# Reviewing a minibinder against a MarR family regulator

The binder covered a largely helical surface of a MarR family transcriptional regulator from Alphaproteobacteria, where exposed hydrophobic side chains lay among charged ones and beside a short loop. The design was a 73-residue minibinder with three helices. All structures and binding effects here were model predictions, and experiments might show something different.

Target sequence: MSAISRHAAATSVPDDAGSDAGDDGRLSAIPQIALGPLATSLGFHLRLAQIRAFDAFFAAFAEEGLQPGGFSVLITIGENPGIRQGVLAAALMIKRSHMAKIVQGFGEAGLIERRVPPDDRRAVELTLTGDGHRLVEAKRAKFRQHEQASAACLTPDERQTLFALLRKLNGL

Starting binder: MTEEELEFEIYKRAELGDVIDELQGIWSMDSESFKKFALLYLKAKETKDPEEFKKLLDELYEVIREFKEREAQ

Predicted starting complex, target first:
């Protein structure tokens, strides 16, 4: 059952000073362990960071019921009025069929409008409605607060470096 | 923390990671279903009782399954 337990049994835990306490987003209570080759595994670190980011998002937004992916779509449409649905899907690395369902749901909720440009009838351009703008603005302060809390163990300079490196990694 | 407690926390994190992977395939879950899911997730993360965790994990997958079935109709 426990793939992690098998790996932990093979590794002693002496190489980390263990100073990084107090981050509830870490799924705390795991003692410091020797990582061996995992210390430089991008996929390993990104998956752990993803889980921590979702933990923080759930803690901040559980009562509002807004999924992280859905909110990111609304924010991106608001920052890029008229964005083509295909461009939005590519930018957020969301499958076209999933993006179509997201857009349909937000359209039915009255949060976005779709427009077919006259010069390309296969394109769909997206804008926020007034209700869409109000929802994004109402959530903005809480979203900012959540972002600050999810990386509270990092200094402002460390956060700036991390985000710059992540944007570089992702081609943003 | 005992070795058993550590093993349980590691097990929970692996299982909840799988739940997160499954959730990322569901972009249009309605607000009430997502709220139920998020609250169950937080309780599962906090519980120290393996029987309670198993029940919460089953409930998390049930919410996901019910939503996927509605989307298929």
């Amino acid at each position: 059952m426990s793939a992690i337990s098998r790996h932990a049994a093979a590794t002693s835990v002496p190489d980390d000073a263990g100073s990084d306490a107090g981050d509830d987003g870490r799924l705390s209570a795991i003692p410091q362990i020797a990582l061996g080759p995992l210390a430089t595994s991008l996929g390993f670190h990104l998956r752990l960071a993803q889980i921590r980011a979702f933990d923080a998002f759930f803690a901040a937004f559980a009562e509002e019921g807004l999924q992280p992916g859905g909110f990111s779509v609304l924010i991106t449409i608001g920052e890029n009025p008229g964005i083509r649905q295909g461009v939005l899907a590519a930018a957020l690395m969301i499958k076209r069929s999933h993006m179509a369902k997201i857009v349909q749901g937000f359209g039915e909720a009255g949060l976005i409008e779709r427009r077919v440009p006259p010069d390309d009838r296969r394109a769909v351009e997206l804008t926020l409605t007034g209700d869409g703008h109000r929802l994004v603005e109402a959530k903005r302060a809480k979203f900012r607060q959540h972002e600050q809390a999810s990386a509270a163990c990092l200094t402002p300079d460390e956060r700036q470096t991390l985000f710059a490196l992540l944007r570089k990694l992702n081609g943003l | 923390m005992t070795e058993e407690e550590l093993e349980f926390e590691i097990y929970k994190r692996a299982e909840l990671g799988d739940v997160i992977d499954e959730l990322q395939g569901i972009w249009s879950m309605d607000s009430e279903s997502f709220k139920k899911f998020a609250l169950l997730y937080l309780k599962a993360k906090e519980t120290k009782d393996p029987e309670e965790f198993k029940k919460l994990l089953d409930e998390l997958y049930e919410v996901i399954r019910e939503f996927k079935e509605r989307e298929a109709q």

At the start, the binder's first two helices surrounded target Phe58, with contacts extending to Phe54, Asp55 and Ala62. The loop between those helices reached target Gln67, Ile94 and His98. Each mutant was made from the best design so far, called the parent, and compared with it.

## 1. Gly25 to His, Met29 to Tyr, Phe34 to Gly

When this mutant was set against the parent, its predicted binding was about the same, so the parent stayed. In the second helix, binder Phe34 had rested on target Phe58 and the stretch from Gly65 to Pro68, which glycine only grazed. The pose shifted, and binder Tyr29 traded methionine's backbone hydrogen bond to target Gln67 for packing against Phe106 and Leu111. That new packing may have offset the missing ring. Binder position 25 still only brushed target His98.

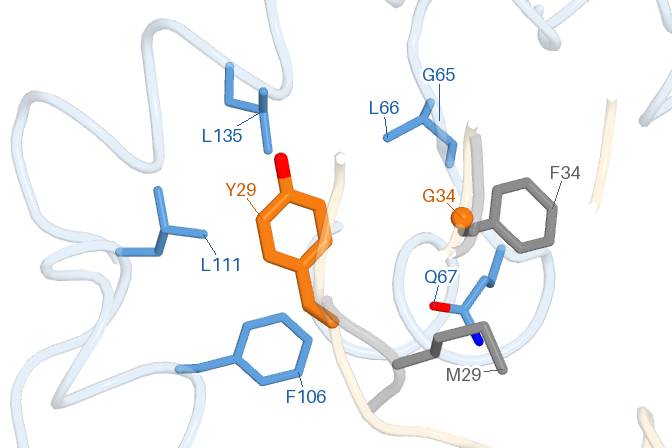
Met29 to Tyr and Phe34 to Gly near target Gln67, Phe106 and Leu111, with the old binder laid onto the new pose, old side chains gray, new ones orange and target residues blue. Dashes in these pictures mark polar contacts in a single prediction; the text goes by what most predictions agree on, which may be fewer bonds.

## 2. Leu6 to Thr, Lys45 to Met, Glu71 to Lys

These swaps were predicted to make a looser binder, and were dropped. No reliable pose emerged. In the parent, binder Leu6 had packed against target Pro31, Lys45 had formed a salt bridge with target Asp55, and Glu71 had grazed target Lys101. Methionine could not keep that bridge, and Lys71 might have faced a like charge, but neither effect was isolated.

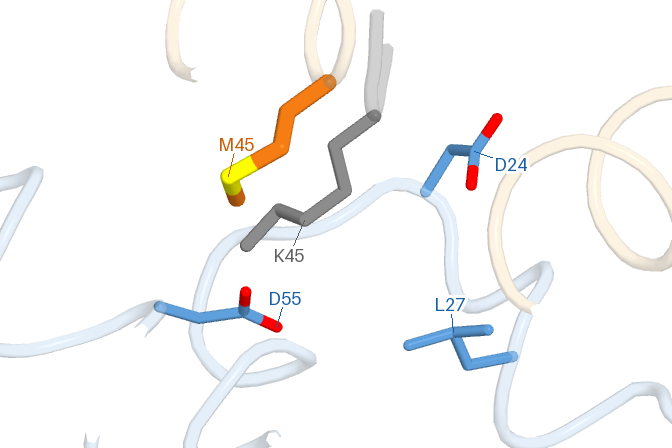
Lys45 to Met, with target Asp24, Leu27 and Asp55.

## 3. Ser31 to Asp, Phe34 to Leu, Tyr41 to Thr

Predicted affinity declined, and the parent was kept. The mutant could not be placed with confidence. All three swaps lay in the second helix, where Ser31 had skimmed target Gly65 and both aromatic rings had met target Phe58. Binder Tyr41 had also hydrogen-bonded to target Asp55, a reach that the short threonine probably lacked.

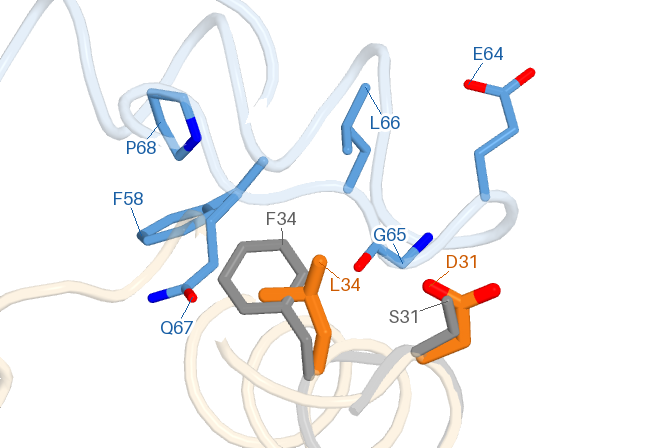
Phe34 to Leu and Ser31 to Asp laid onto the parent's pose, near target Phe58 and Glu64 through Pro68.

## 4. Glu7 to Asp, Phe34 to Gln, Tyr41 to Phe

Compared with the parent, this mutant was modelled as the poorer binder and set aside. Its pose was uncertain. Binder Glu7 had barely reached the target, so the second-helix swaps seemed likelier causes. Gln34 put a polar group where a ring had packed, while Phe41 lacked the hydroxyl that had bonded to target Asp55.

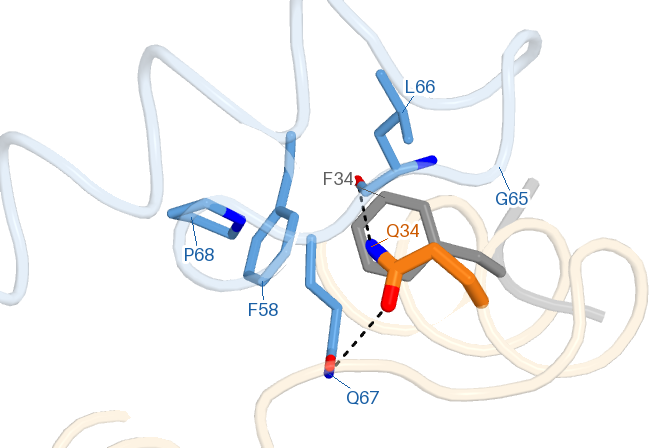
Phe34 to Gln, with target Phe58 and Gly65 through Pro68.

## 5. Leu23 to Tyr, Gln24 to Lys

This pair was predicted to tighten binding, and the mutant became the parent. In the first helix, Leu23 had packed against target Phe58. Tyrosine spanned both Phe54 and Phe58 and hydrogen-bonded to target Gln67. Binder Lys24 kept glutamine's contact with target Phe54 and added packing and a hydrogen bond at Gln50. Both side chains offered a nonpolar body with a polar tip, plausibly suiting an aromatic patch with polar edges. The pose also shifted, bringing binder Ile20 against target Ile51.

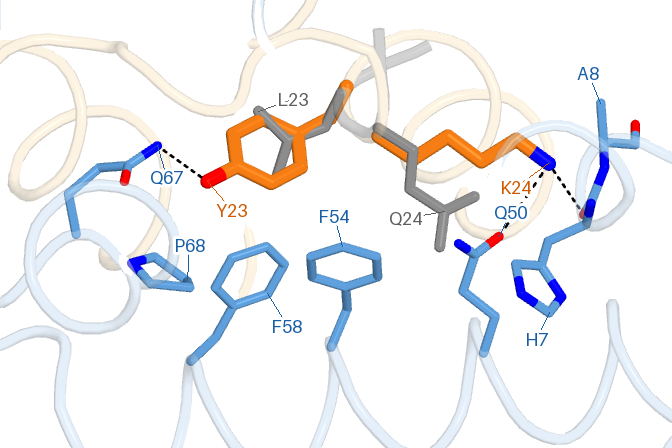
Leu23 to Tyr and Gln24 to Lys near target Gln50, Phe54, Phe58 and Gln67, with the old binder laid onto the new pose.

## 6. Glu9 to Ala, Asp21 to Ala, Lys45 to Ser

Computed affinity fell below the parent's, and the swaps were discarded. Binder Asp21 had formed a salt bridge with target Arg47, and Lys45 another with target Asp55. Both vanished, while position 9 had no lasting contact either way. In the shifted pose, binder Tyr23 also left target Phe54 and Phe58, suggesting that the flanking charge pairs helped to position the hydrophobic center.

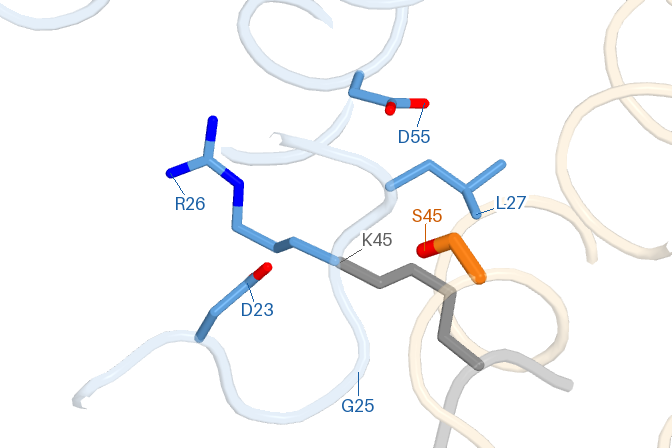
Lys45 to Ser, with target Gly25, Arg26 and Asp55.

## 7. Lys45 to Arg, Glu71 to Gln

Set against the parent, this mutant showed no clear difference in predicted binding and was not adopted. Binder Arg45 preserved the packing and salt bridge with target Asp55, consistent with either long, positive side chain serving there. In the third helix, Gln71 lost glutamate's hydrogen bond and packing with target His98, though the shifted pose added contacts elsewhere, including binder Tyr23 with target Pro68.

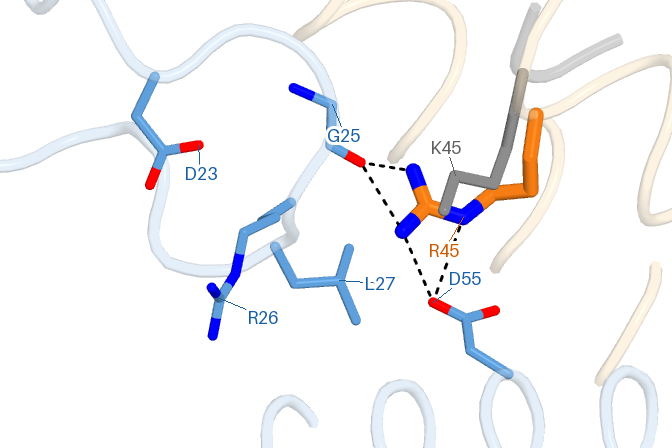
Lys45 to Arg, with target Asp23, Arg26 and Asp55.

## 8. Gly25 to Glu, Ser28 to His, Glu46 to Asp

The mutant was expected to bind more tightly, and it replaced the parent. In the binder's loop, His28 kept serine's packing against target His98 and Ile102 but lost its hydrogen bond to His98. Binder Glu25 came just within reach of target Lys95, where glycine had made no stable contact, and position 46 remained free of the target. A larger ring and a complementary charge may have helped. The contacts explained the gain poorly, however, since binder Tyr23 and Lys24 also lost their hydrogen bonds as the pose moved.

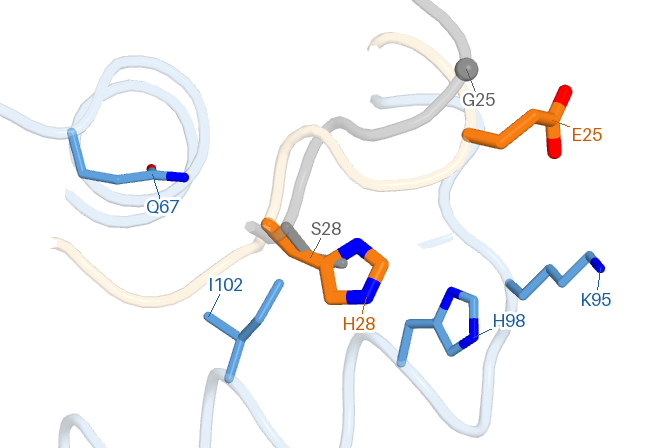
Ser28 to His and Gly25 to Glu, with target Lys95, His98 and Ile102.

## 9. Ile10 to Thr, Phe34 to Met, Ala38 to Leu

Predicted affinity dropped sharply, and the parent stood. No dependable pose was found. Binder Ile10 had been peripheral, but Phe34 had packed against target Phe58, Gln67 and Pro68, and Ala38 against target Phe58 and Ala62. An alanine touching another alanine implied closely spaced helices, which leucine may have forced apart.

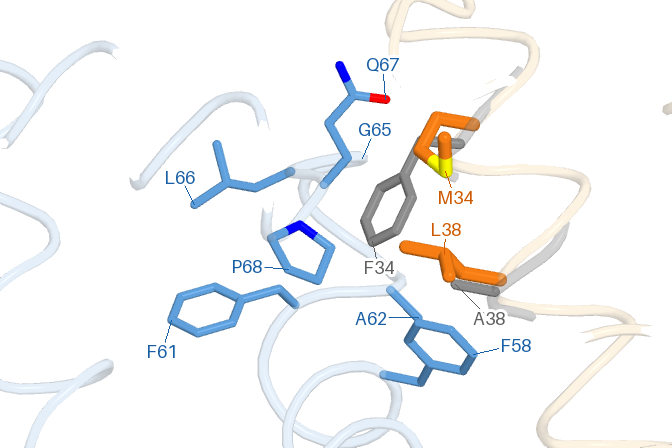
Phe34 to Met and Ala38 to Leu, with target Phe58, Phe61, Ala62 and Pro68.

## 10. Glu3 to Tyr, Ala38 to Tyr, Glu71 to Tyr

Against the parent, this mutant's modelled binding was far inferior, and it was dropped. Its placement was unresolved. Binder Glu3 had made no lasting contact, and Glu71 had rested on target His98. Crowding at binder position 38 was again a plausible cause, with a whole ring replacing the methyl group beside target Phe58 and Ala62.

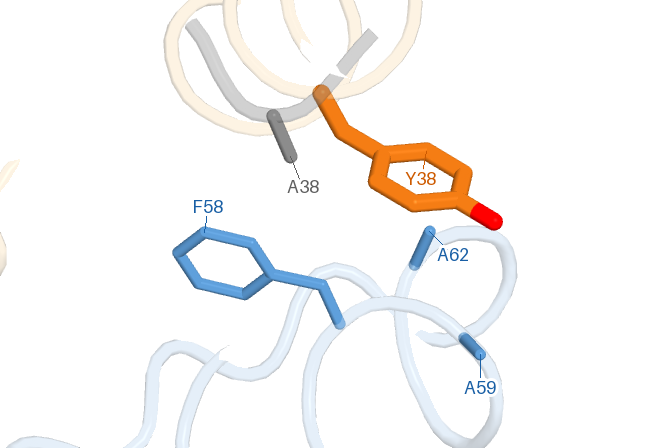
Ala38 to Tyr, with target Phe58, Ala59 and Ala62.

## 11. Asp21 to Glu, Ala38 to Ile, Tyr41 to Ile

These swaps were expected to make a much looser binder, and none was kept. The model gave no trustworthy pose. Binder Glu21 retained the charge that had paired with target Arg47, though on a longer side chain. The isoleucines looked more disruptive, adding branched bulk near target Ala62 and removing the hydroxyl that had bonded to target Asp55.

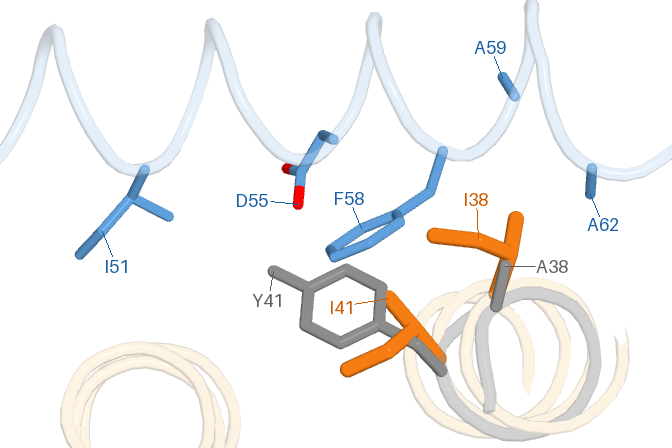
Ala38 to Ile and Tyr41 to Ile laid onto the parent's pose, near target Asp55, Phe58 and Ala62.

## 12. Val19 to Ala, Trp27 to Ile, Lys54 to Glu

Predicted affinity improved, and this mutant became the parent. Only the loop swap touched the target. Binder Trp27 had packed against target Gly69, Leu92 and Ile94 and made a backbone hydrogen bond to Gln67, whereas isoleucine kept just the Ile94 contact. The pose shifted and binder Ser31 settled against target Gly65. A smaller hydrophobic residue may have let the loop seat better, but the other swaps could have acted through the binder's fold.

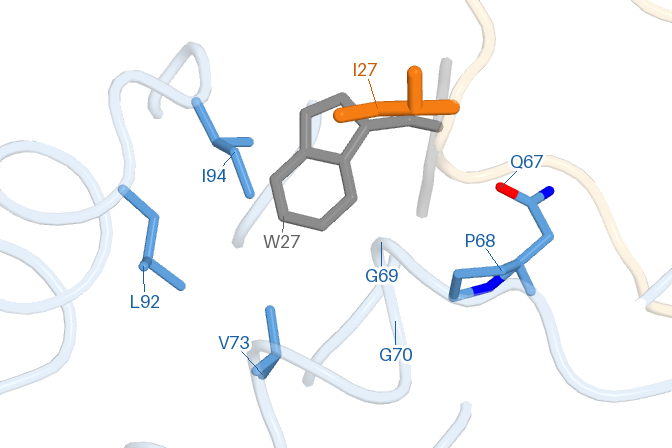
Trp27 to Ile, with target Gln67, Gly69, Leu92 and Ile94.

## 13. Glu7 to Asp, Phe8 to His, Tyr41 to Leu

Compared with the parent, this mutant was predicted to bind far more weakly and was discarded. It had no convincing pose. Binder Glu7 had only brushed target Val13, and Phe8 had made no stable contact. Tyr41, which had packed against target Asp55 and Phe58 and hydrogen-bonded to Asp55, was therefore the leading suspect, since leucine offered neither ring nor hydroxyl.

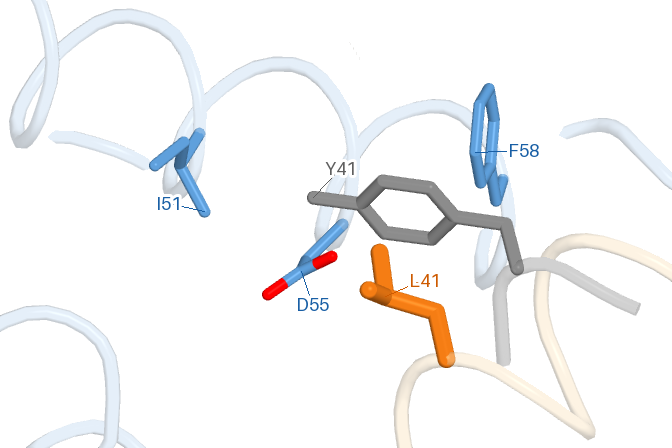
Tyr41 to Leu, with target Ile51, Asp55 and Phe58.

## 14. Asp18 to Asn, Ile26 to Asn, Ile64 to Phe

The mutant was predicted to be a tighter binder than the parent and was carried forward. Binder Asn18 grazed target Arg47 as aspartate had, Asn26 lost a marginal contact with target Gln67, and position 64 in the third helix stayed clear of the target. In the shifted pose, binder Ile27 gained packing against target Gly69, while Ser31 lost its packing against target Gly65. These small changes did not account for the gain.

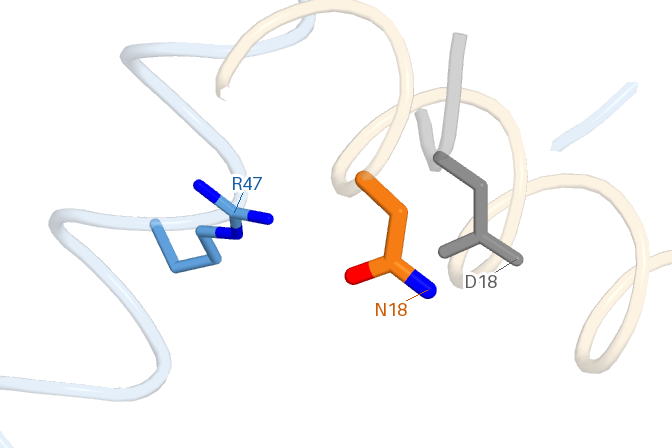
Asp18 to Asn, with target Arg47.

## 15. Met1 to Glu, Glu5 to Tyr

Computed affinity declined, so the parent remained. Neither N-terminal position held a steady target contact before or after, and the effect was presumably indirect. The pose moved, and despite some new contacts, binder Arg13 left target Ile51, Gly17 lost its backbone hydrogen bond to target Arg47, and Tyr23 left target Phe54.

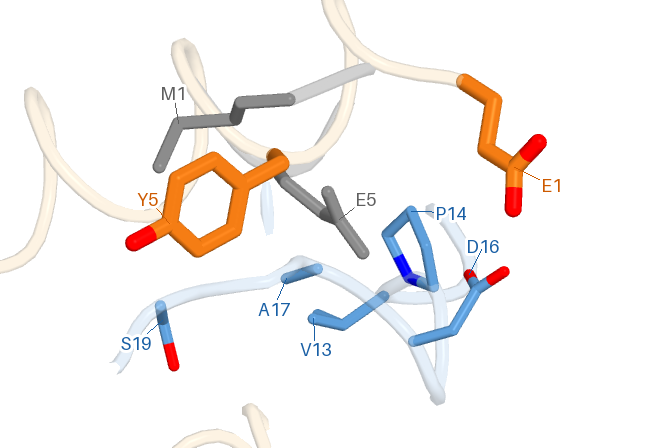
Met1 to Glu and Glu5 to Tyr near target Val13, Pro14 and Asp16, with the old binder laid onto the new pose.

## 16. Glu5 to Trp, His28 to Thr, Phe34 to Val

Set against the parent, this mutant was far inferior in predicted binding and was not kept. Binder Val34 touched target Gly65 through Gln67 but missed Phe58, Phe61 and Pro68, which phenylalanine had covered. Binder Thr28 lost histidine's contact with target Ile102, and Trp5 made no lasting contact. The shifted pose also broke binder Met29's backbone hydrogen bond to target Gln67. Reduced hydrophobic packing at both sites was a plausible cause.

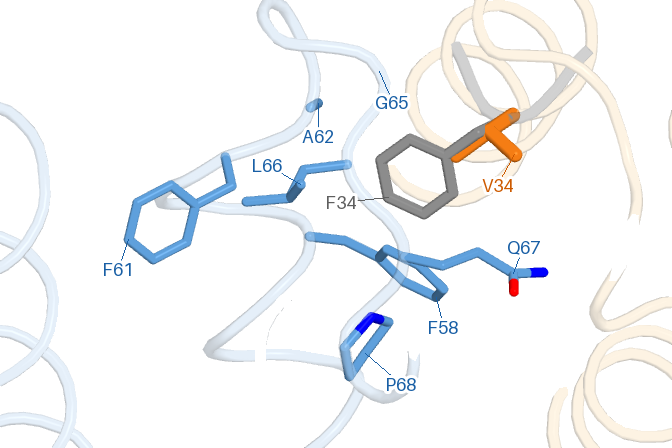
Phe34 to Val, with target Phe58, Phe61, Gln67 and Pro68.

## What the predictions favored

The best design was mutant 14, which also carried the swaps from mutants 5, 8 and 12. Its predicted binding was far better than the starting binder's, and its interface was modelled with confidence.

Final binder: MTEEELEFEIYKRAELGNAIDEYKENIHMDSESFKKFALLYLKAKDTKDPEEFEKLLDELYEVFREFKEREAQ

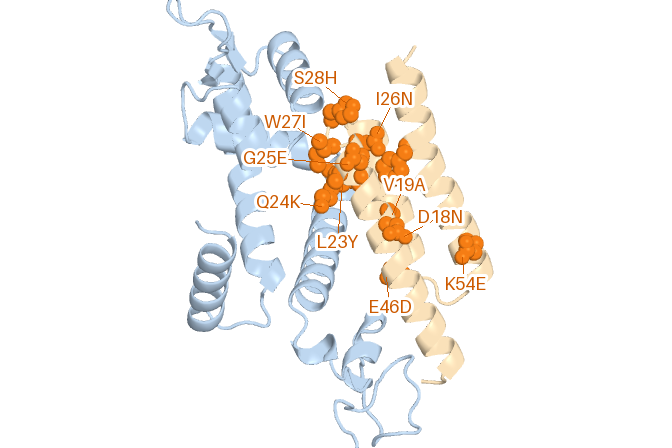
The final complex, with the target pale blue, the binder pale orange and side chains that differ from the start as orange spheres.

Because swaps always came in groups, each position's preference remained an inference. The predictions favored hydrophobic cover for target Phe54 and Phe58, supplied by binder Ile20, Tyr23, Phe34, Phe37, Tyr41 and Leu42 and the long side chain of Lys24. They favored a small residue at binder position 38 facing target Ala62, and tyrosine at 41, whose hydroxyl reached target Asp55. Phenylalanine was the safest choice at 34, as its only tolerated replacement, glycine, came with new packing from Tyr29.

In the binder's loop, the predictions favored a compact hydrophobic residue at 27 against target Ile94, histidine at 28 against target His98 and Ile102, and backbone hydrogen bonds to target Gln67. Around the rim, they favored binder Asp21 opposite target Arg47, Glu25 opposite Lys95, and lysine or arginine at 45 beside Asp55. The swaps to avoid were those found only in mutants with weaker predicted binding, above all added bulk at binder position 38, replacement of Tyr41, and loss of charge at 21 or 45.